Scientist: The target is a cyanovirin-N domain-containing protein from Aspergillus.

Target sequence: MAWHMSSRQIPGQPWIYNSFGHTHLQAQCLDEDGQWQNSDIDLDNVIGEERVVPLDELVWGDQNFTAESKSVNFAFEQTPAQPILRATFFDNNSAPKNTAERIANVDGHLVFRIAKGVET

Starting minibinder: DEELKDKILKKIRELIEIMREYFPEEFWNRYERYYYEYEETGDKKIAKRLIQRFKRLIKLFKEQNDDDDDEDEKEAFEILLDKLEKLEKLLQ

In silico complex, binder last:
Amino acid sequence: MAWHMSSRQIPGQPWIYNSFGHTHLQAQCLDEDGQWQNSDIDLDNVIGEERVVPLDELVWGDQNFTAESKSVNFAFEQTPAQPILRATFFDNNSAPKNTAERIANVDGHLVFRIAKGVET
Amino acid sequence: DEELKDKILKKIRELIEIMREYFPEEFWNRYERYYYEYEETGDKKIAKRLIQRFKRLIKLFKEQNDDDDDEDEKEAFEILLDKLEKLEKLLQ
Repeated sequence: MAWHMSSRQIPGQPWIYNSFGHTHLQAQCLDEDGQWQNSDIDLDNVIGEERVVPLDELVWGDQNFTAESKSVNFAFEQTPAQPILRATFFDNNSAPKNTAERIANVDGHLVFRIAKGVET
Repeated sequence: DEELKDKILKKIRELIEIMREYFPEEFWNRYERYYYEYEETGDKKIAKRLIQRFKRLIKLFKEQNDDDDDEDEKEAFEILLDKLEKLEKLLQ
């Protein structure tokens, strides 16, 4: 289940923050007992920047996208609202990444998910 | 040298076909771009980057499934990592 469907903003805290050059996503996530748990995930462990001429992209299964970025933002966009990470790279190109694609809430914890095997 | 490039391309294709069983299409689109670019340019840095991406993806998947008891999957990933290490040495 995509994380945003069962998570809420930690009161008084931003959705993302920088810690030692890494962008973290943080939220209160609903656990299996119905309790809100504070959780964070280091997005620089699971997202990288891919240099594709002329457009750079954010890619899952890579790392260190923040080091390639002059700014990083997060907002809920679209209808229905989607949790979009947006990086602006040093060439001023920007790229989005919908964190709902691969970030889930599992029992109150933000986790990165890769689908296994062949889809049927 | 064209002979070495062709050998490397063949090995990369073999690895990709194995990985198709385990990873969604999103990851294939990226490898296709790297594969084609290496084929056109012969630039070993592109092939090395492709290999590094595969290794990173496999390691992330293993970390997430450390408590998973699917032994066939674990064995397949160890084989893939070994093949990627050997291919990386061919590019040195």

Colleague: All the structures and binding effects we discuss are computed predictions, not measurements.

Scientist: Take L57I+L60I, in the binder's third helix. Leu57 grazes the target's Gly61 and Ile114, while Leu60 rests on its Gly61 and Phe112. Is this variant predicted to outperform the starting design?

Colleague: No, it underperforms, so the start remains our template, the design each variant builds on. No reliable bound arrangement emerges. Isoleucine branches next to the backbone and may fit this helix poorly, but either substitution could be responsible.

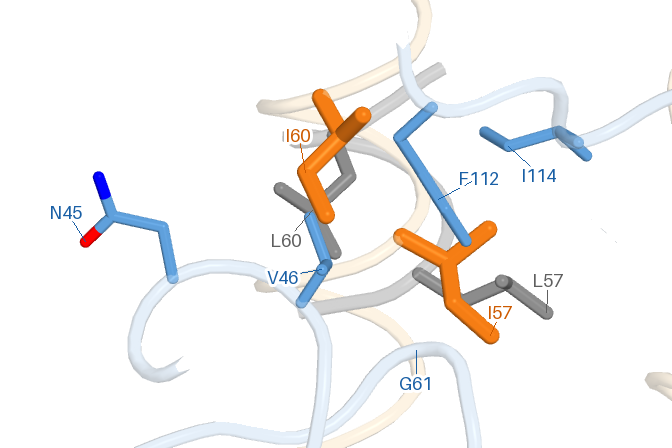
L57I+L60I near target Gly61, Phe112 and Ile114, with old side chains gray, new ones orange and target residues blue. These views use one predicted model apiece and draw its polar contacts as dashes; the discussion ignores those that don't recur across predictions.

Scientist: Glu37, in the binder's second helix, has no lasting target contact. In what direction, if any, would E37V move binding?

Colleague: Upward, in the prediction, and this becomes the template. Val37 meets the target's Val53, and binder Tyr34 gains contact with its Val52, although binder Arg33 loses a salt bridge. A nonpolar side chain probably suits this pair of valines better than an acid.

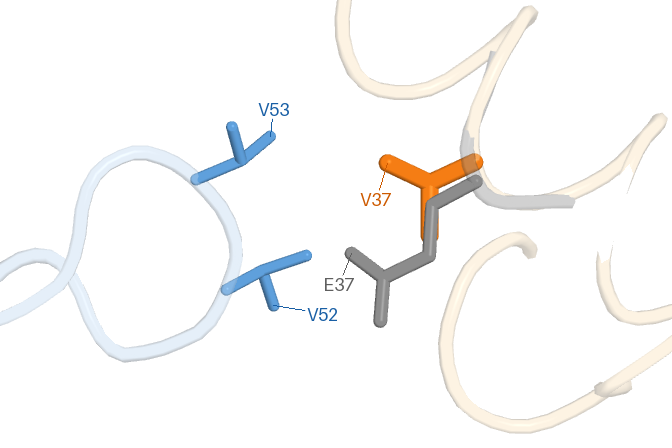
E37V beside target Val52 and Val53.

Scientist: The binder's loop residue Pro24 touches target Ile114 and Glu119, and its third-helix Arg53 pairs with target Glu50 and Asp62. Would P24A+R53K be a step backward?

Colleague: No, a large predicted step forward, and both substitutions stay. Ala24 only brushes the target. Lys53 keeps the Asp62 salt bridge, and binder Arg30 gains one there too. Removing proline may free the loop, or lysine may make room for Arg30; the effects can't be separated.

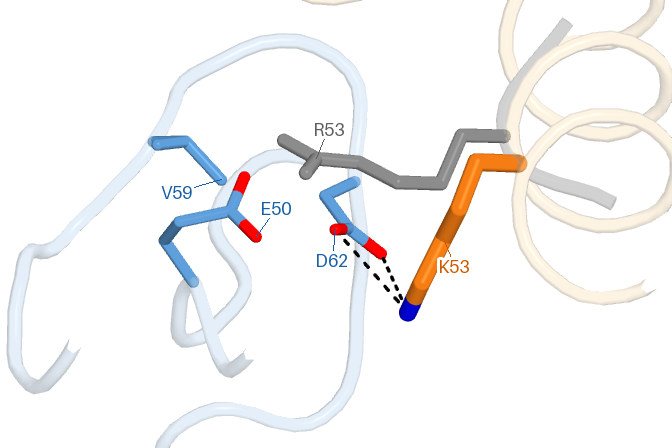
R53K near target Glu50, Val59 and Asp62.

Scientist: In the third helix, Arg49 lies near the target's like-charged Arg51, and Leu60 contacts its Val46 and Gly61. Is R49K+L60I worth synthesizing for tighter binding?

Colleague: No, it is predicted to bind worse, so the template stands. Lys49 skims target Val52. Ile60 trades Val46 for target Phe112 and Ile114, while binder Gln64 loses a hydrogen bond. Isoleucine may displace that neighbor, though it isn't tested alone.

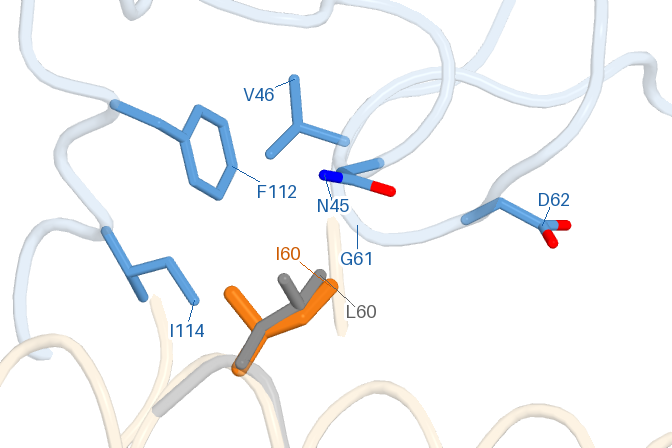
L60I near target Val46, Gly61, Phe112 and Ile114.

Scientist: On the same helix, Ile46 sits against target Val52, and Leu57 against target Ile114. Is it correct to expect I46A+L57I to beat the template?

Colleague: No, predicted binding is far worse, with no dependable placement on the target, and we drop it. Both variants containing L57I share that problem, making it a suspect, but alanine also removes most of the side chain that meets Val52.

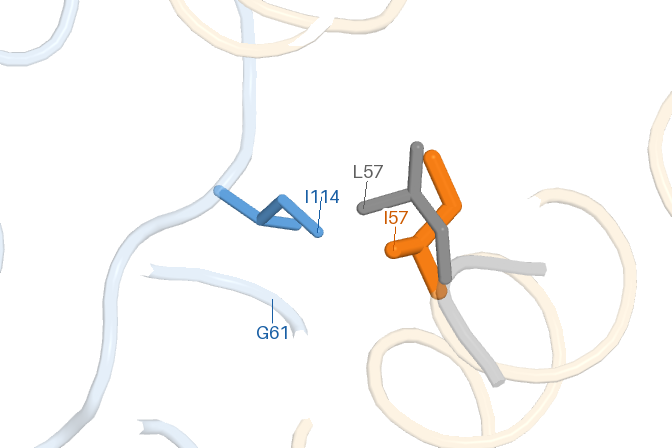
L57I near target Gly61 and Ile114.

Scientist: Tyr22, in the first helix, grazes target Lys116. Arg56, in the third, hydrogen-bonds to target Gln63 and the backbone of its Asn45. Which way would Y22L+R56I move binding?

Colleague: Upward, as modelled, and both carry forward. Leu22 remains peripheral, while Ile56 lies against target Asp62 and Gln63. Arginine's hydrogen bonds appear dispensable, perhaps because a compact side chain covers this spot with less loss of flexibility. Leu22 could also contribute.

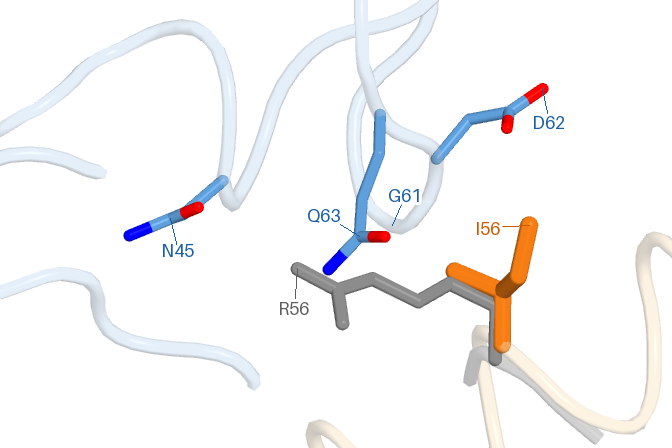
R56I near target Asn45, Asp62 and Gln63.

Scientist: Binder Leu22 and Ala24 lightly touch the target around Lys116. Phe27, in the second helix, contacts its Trp60, Arg102 and Ile114, and Phe61, in the third, its Ile114. Would L22Q+A24M+F27D+F61I set us back?

Colleague: Yes, predicted binding worsens greatly, so none is kept. Gln22 and Met24 hardly engage, Ile61 retains Ile114, and Asp27 has no stable contact. Replacing a ring with a charge on a largely hydrophobic patch is the likeliest cause among the four.

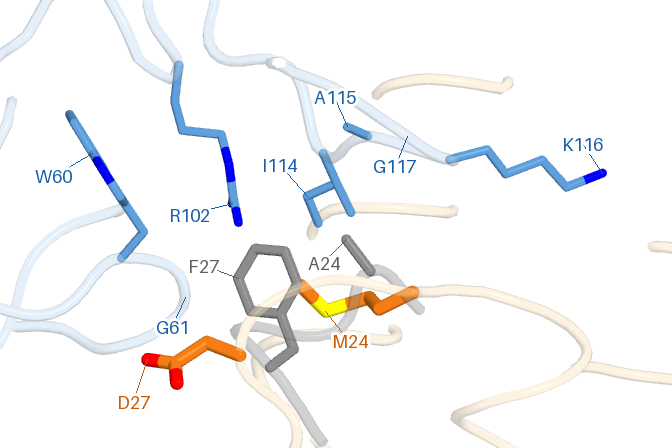
A24M and F27D near target Trp60, Arg102, Ile114 and Ala115.

Scientist: Binder Arg20, in the first helix, brushes target Lys116, and Arg49 brushes its Glu49, Arg51 and Val52. Loop residue Asn65 and fourth-helix Glu85 make no steady contact. Is R20K+R49L+N65F+E85K worth making?

Colleague: Likely yes: predicted binding improves, and all four join the template. The Lys20 backbone hydrogen-bonds to Lys116, Leu49 just reaches Val52, and the other two still don't engage. Removing a positive charge near Arg51 may help, but no single substitution can take the credit.

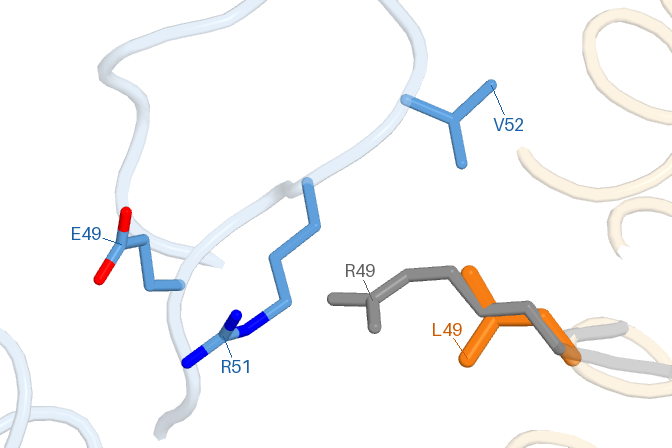
R49L near target Glu49, Arg51 and Val52.

Scientist: Binder Ile46 rests on target Val52. Is I46L predicted to outperform the template?

Colleague: No, it falls far short, and isoleucine stays. Leu46 still touches Val52, while binder Lys53 loses its packing against target Asp62. Those contacts hardly explain so large a drop; isoleucine's shape may matter for seating the helix.

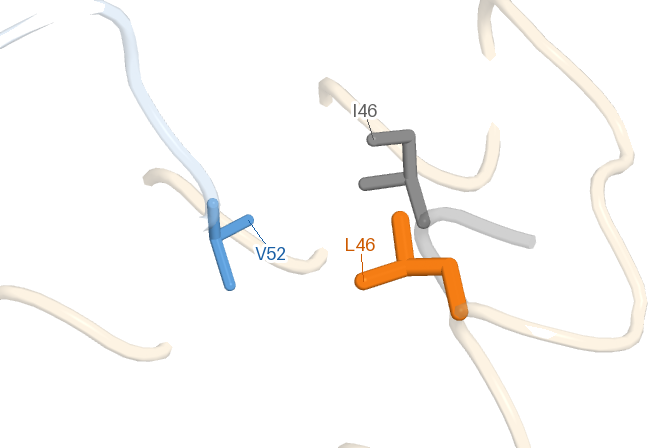
I46L beside target Val52.

Scientist: Second-helix Glu26 pairs with target Arg102, near its Glu101. Third-helix Gln64 hydrogen-bonds to the backbone of target Phe112 and Ile114. Where would E26D+Q64E take binding?

Colleague: Downward, by prediction, so the template is unchanged. Asp26 keeps the Arg102 salt bridge. Glu64 adds one with target Arg113 but loses the Phe112 bond. Glutamine's amide can donate a hydrogen bond and charged glutamate cannot, which may matter, though shortening residue 26 could too.

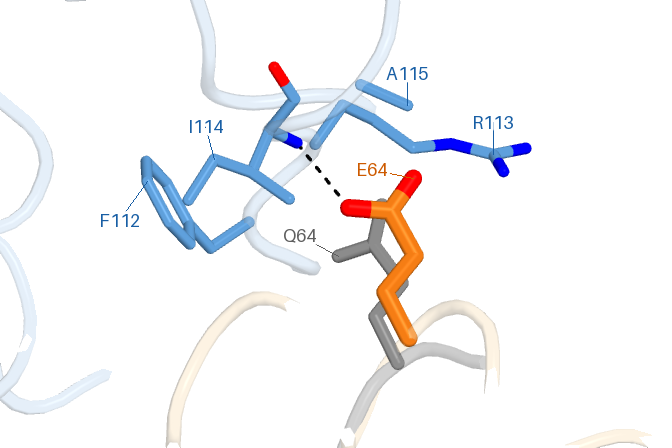
Q64E near target Phe112, Arg113 and Ile114.

Scientist: Leu15 and Tyr31, in the binder's first and second helices, have no persistent target contacts. Would L15I+Y31M be a step backward?

Colleague: No, a predicted step forward, and we adopt both. Neither new side chain engages the target, but binder Leu22 and Ala24 gain backbone-to-backbone hydrogen bonds with target Lys116 and Ile114, respectively. Repacking within the binder may position that stretch better.

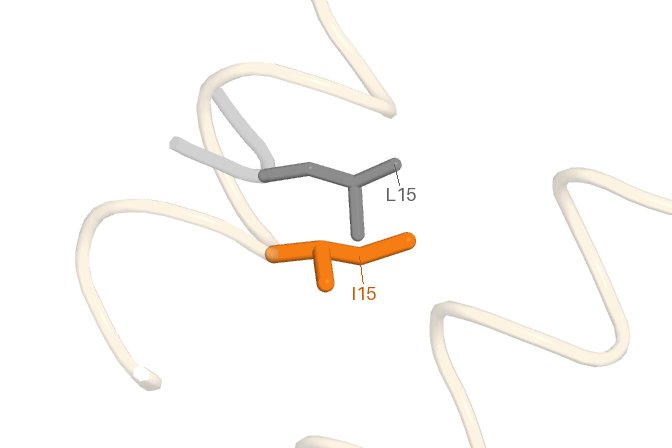
L15I, with no target residue close enough to be drawn.

Scientist: Second-helix Tyr34 hydrogen-bonds to target Glu50 and lies against both it and Val52. Is Y34Q worth synthesizing?

Colleague: No, it is expected to bind far worse, and we keep tyrosine. Gln34 holds no steady contact, and binder Arg30 loses its salt bridge to target Asp62. Glutamine can form hydrogen bonds, but probably lacks the reach and broad surface needed here.

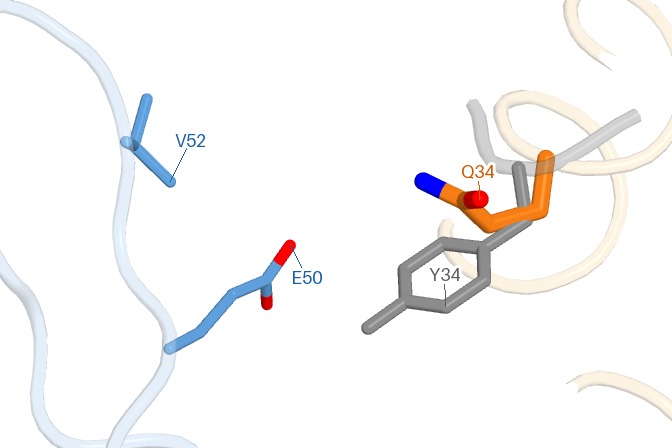
Y34Q near target Glu50 and Val52.

Scientist: The binder's loop residue Phe23 leans on target Ile114. Would it be correct to say F23Y binds better?

Colleague: No, predicted performance is on par, so Phe23 remains. Tyr23 makes the same contact, suggesting that the ring does the work and the hydroxyl adds little.

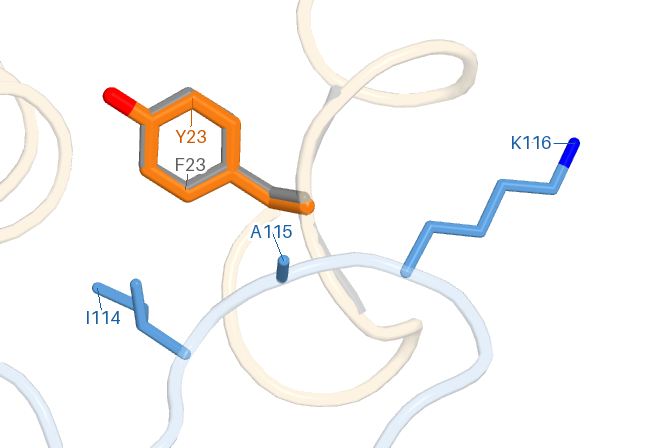
F23Y near target Ile114, Ala115 and Lys116.

Scientist: Binder Glu21 grazes target Lys116, Ala24 bonds to the backbone of its Ile114, and Ile56 touches its Gln63. Phe27 now spans target Trp60, Gly61, Arg102, Phe112 and Ile114. How would E21N+A24N+F27M+I56V shift binding?

Colleague: Sharply downward in the prediction, and it is discarded. Asn21, Asn24 and Val56 keep similar partners, but Met27 reaches only Trp60 and Ile114. A flexible chain probably fills this site less well than a flat ring, although the other substitutions may contribute.

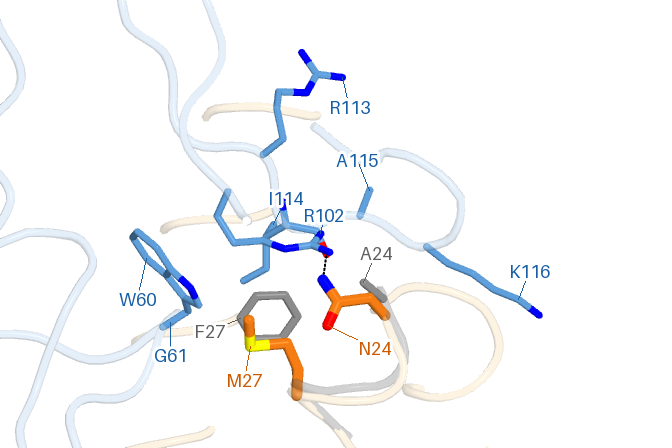
F27M and A24N near target Trp60, Arg102 and Ile114.

Scientist: With binder Phe27 on that same patch, would F27W alone be a step backward?

Colleague: Yes, predicted binding worsens greatly, so phenylalanine stays. Trp27 retains target Trp60, Arg102 and Ile114 but loses Gly61 and Phe112. The backbone bonds from binder Leu22 and Ala24 also disappear. The larger ring may push that loop away.

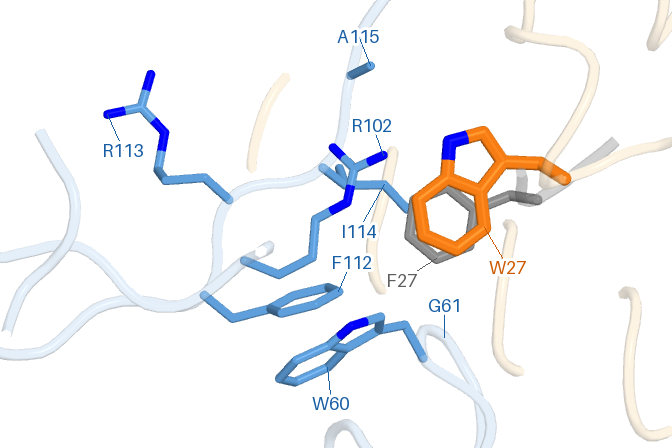
F27W near target Trp60, Arg102, Phe112 and Ile114.

Scientist: Second-helix Arg30 forms salt bridges with target Glu50 and Asp62 and touches its Val59. Is R30H worth making?

Colleague: No, its predicted binding is weaker, and we retain arginine. His30 hydrogen-bonds to Glu50 and still meets Val59, but neither salt bridge survives. Histidine is shorter and mostly neutral, so it probably cannot serve both acids.

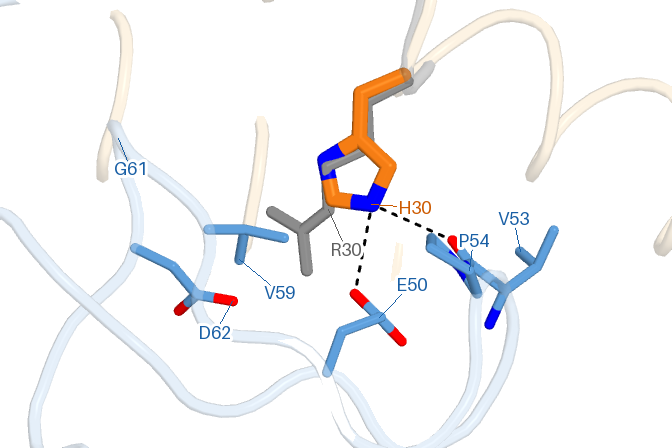
R30H near target Glu50, Val59 and Asp62.

Scientist: Binder Ala24 has its backbone bond to target Ile114, and Phe27 covers the patch around target Trp60. Is A24E+F27Q predicted to outperform the template?

Colleague: No, it underperforms badly and is set aside. Glu24 contacts target Arg102 and Lys116 and bonds to the backbone of its Gly117, but loses the Ile114 bond. Gln27 keeps only Ile114. Losing the ring again seems the likeliest cause, though it isn't isolated here.

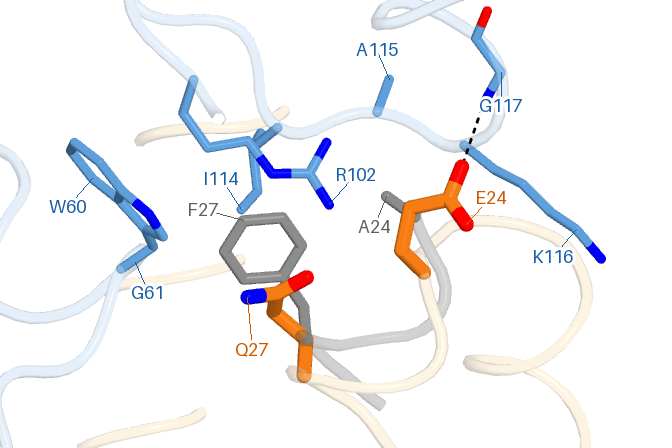
F27Q and A24E near target Trp60, Arg102, Ile114 and Gly117.

Scientist: Alongside that Ala24 bond, binder Phe61 rests on target Ile114 and Ala115. In what direction, if any, would A24L+F61R move binding?

Colleague: Predicted binding stays about level, so the template holds. Leu24 keeps the backbone bond and adds packing against target Arg102 and Ile114 through Lys116. Arg61 keeps only Ala115, and binder Gln64 loses its Ile114 bond. Gains and losses may cancel, or both may be minor.

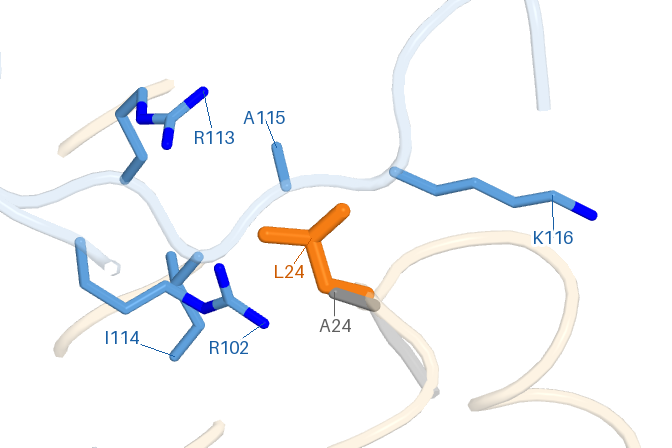
A24L near target Arg102, Ile114, Ala115 and Lys116.

Scientist: Which design comes out best overall?

Colleague: The template carrying L15I+R20K+Y22L+P24A+Y31M+E37V+R49L+R53K+R56I+N65F+E85K. It is predicted to bind far better than the start, with a confidently modelled interface.

Its sequence: DEELKDKILKKIREIIEIMKELFAEEFWNRMERYYYVYEETGDKKIAKLLIQKFKILIKLFKEQFDDDDDEDEKEAFEILLDKLKKLEKLLQ

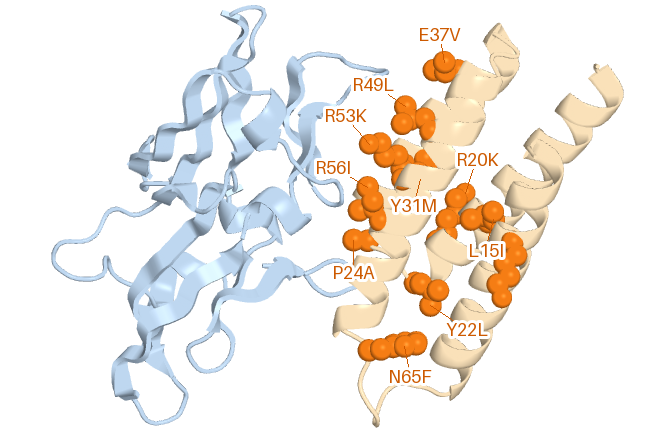
The final complex, with the target pale blue, the binder pale orange and side chains that differ from the start as orange spheres.

Scientist: What does this target want from a binder?

Colleague: The predictions favor well-fitted hydrophobic side chains in two areas. Around target Trp60, Gly61, Phe112 and Ile114, binder position 27 favors phenylalanine, supported by leucines at 57 and 60, Phe61, and either phenylalanine or tyrosine at 23. Around target Val52, they favor the binder's Tyr34, Val37 and Ile46.

They also favor matched polar partners: binder Arg30 and Lys53 at the target's Glu50 and Asp62 patch, binder Glu26 at its Arg102, and binder Gln64 and the backbone at 22 and 24 along its Phe112 to Lys116 stretch. Binder Ile56 suits the spot beside target Gln63.

The clearest things to avoid are tryptophan at binder position 27, histidine at 30, glutamine at 34 and leucine at 46. Smaller or polar residues at 27, isoleucine at 57 or 60, and glutamate at 64 also look unfavorable, though they appear only in combinations. Even a conservative substitution can carry a large predicted cost when the shape changes.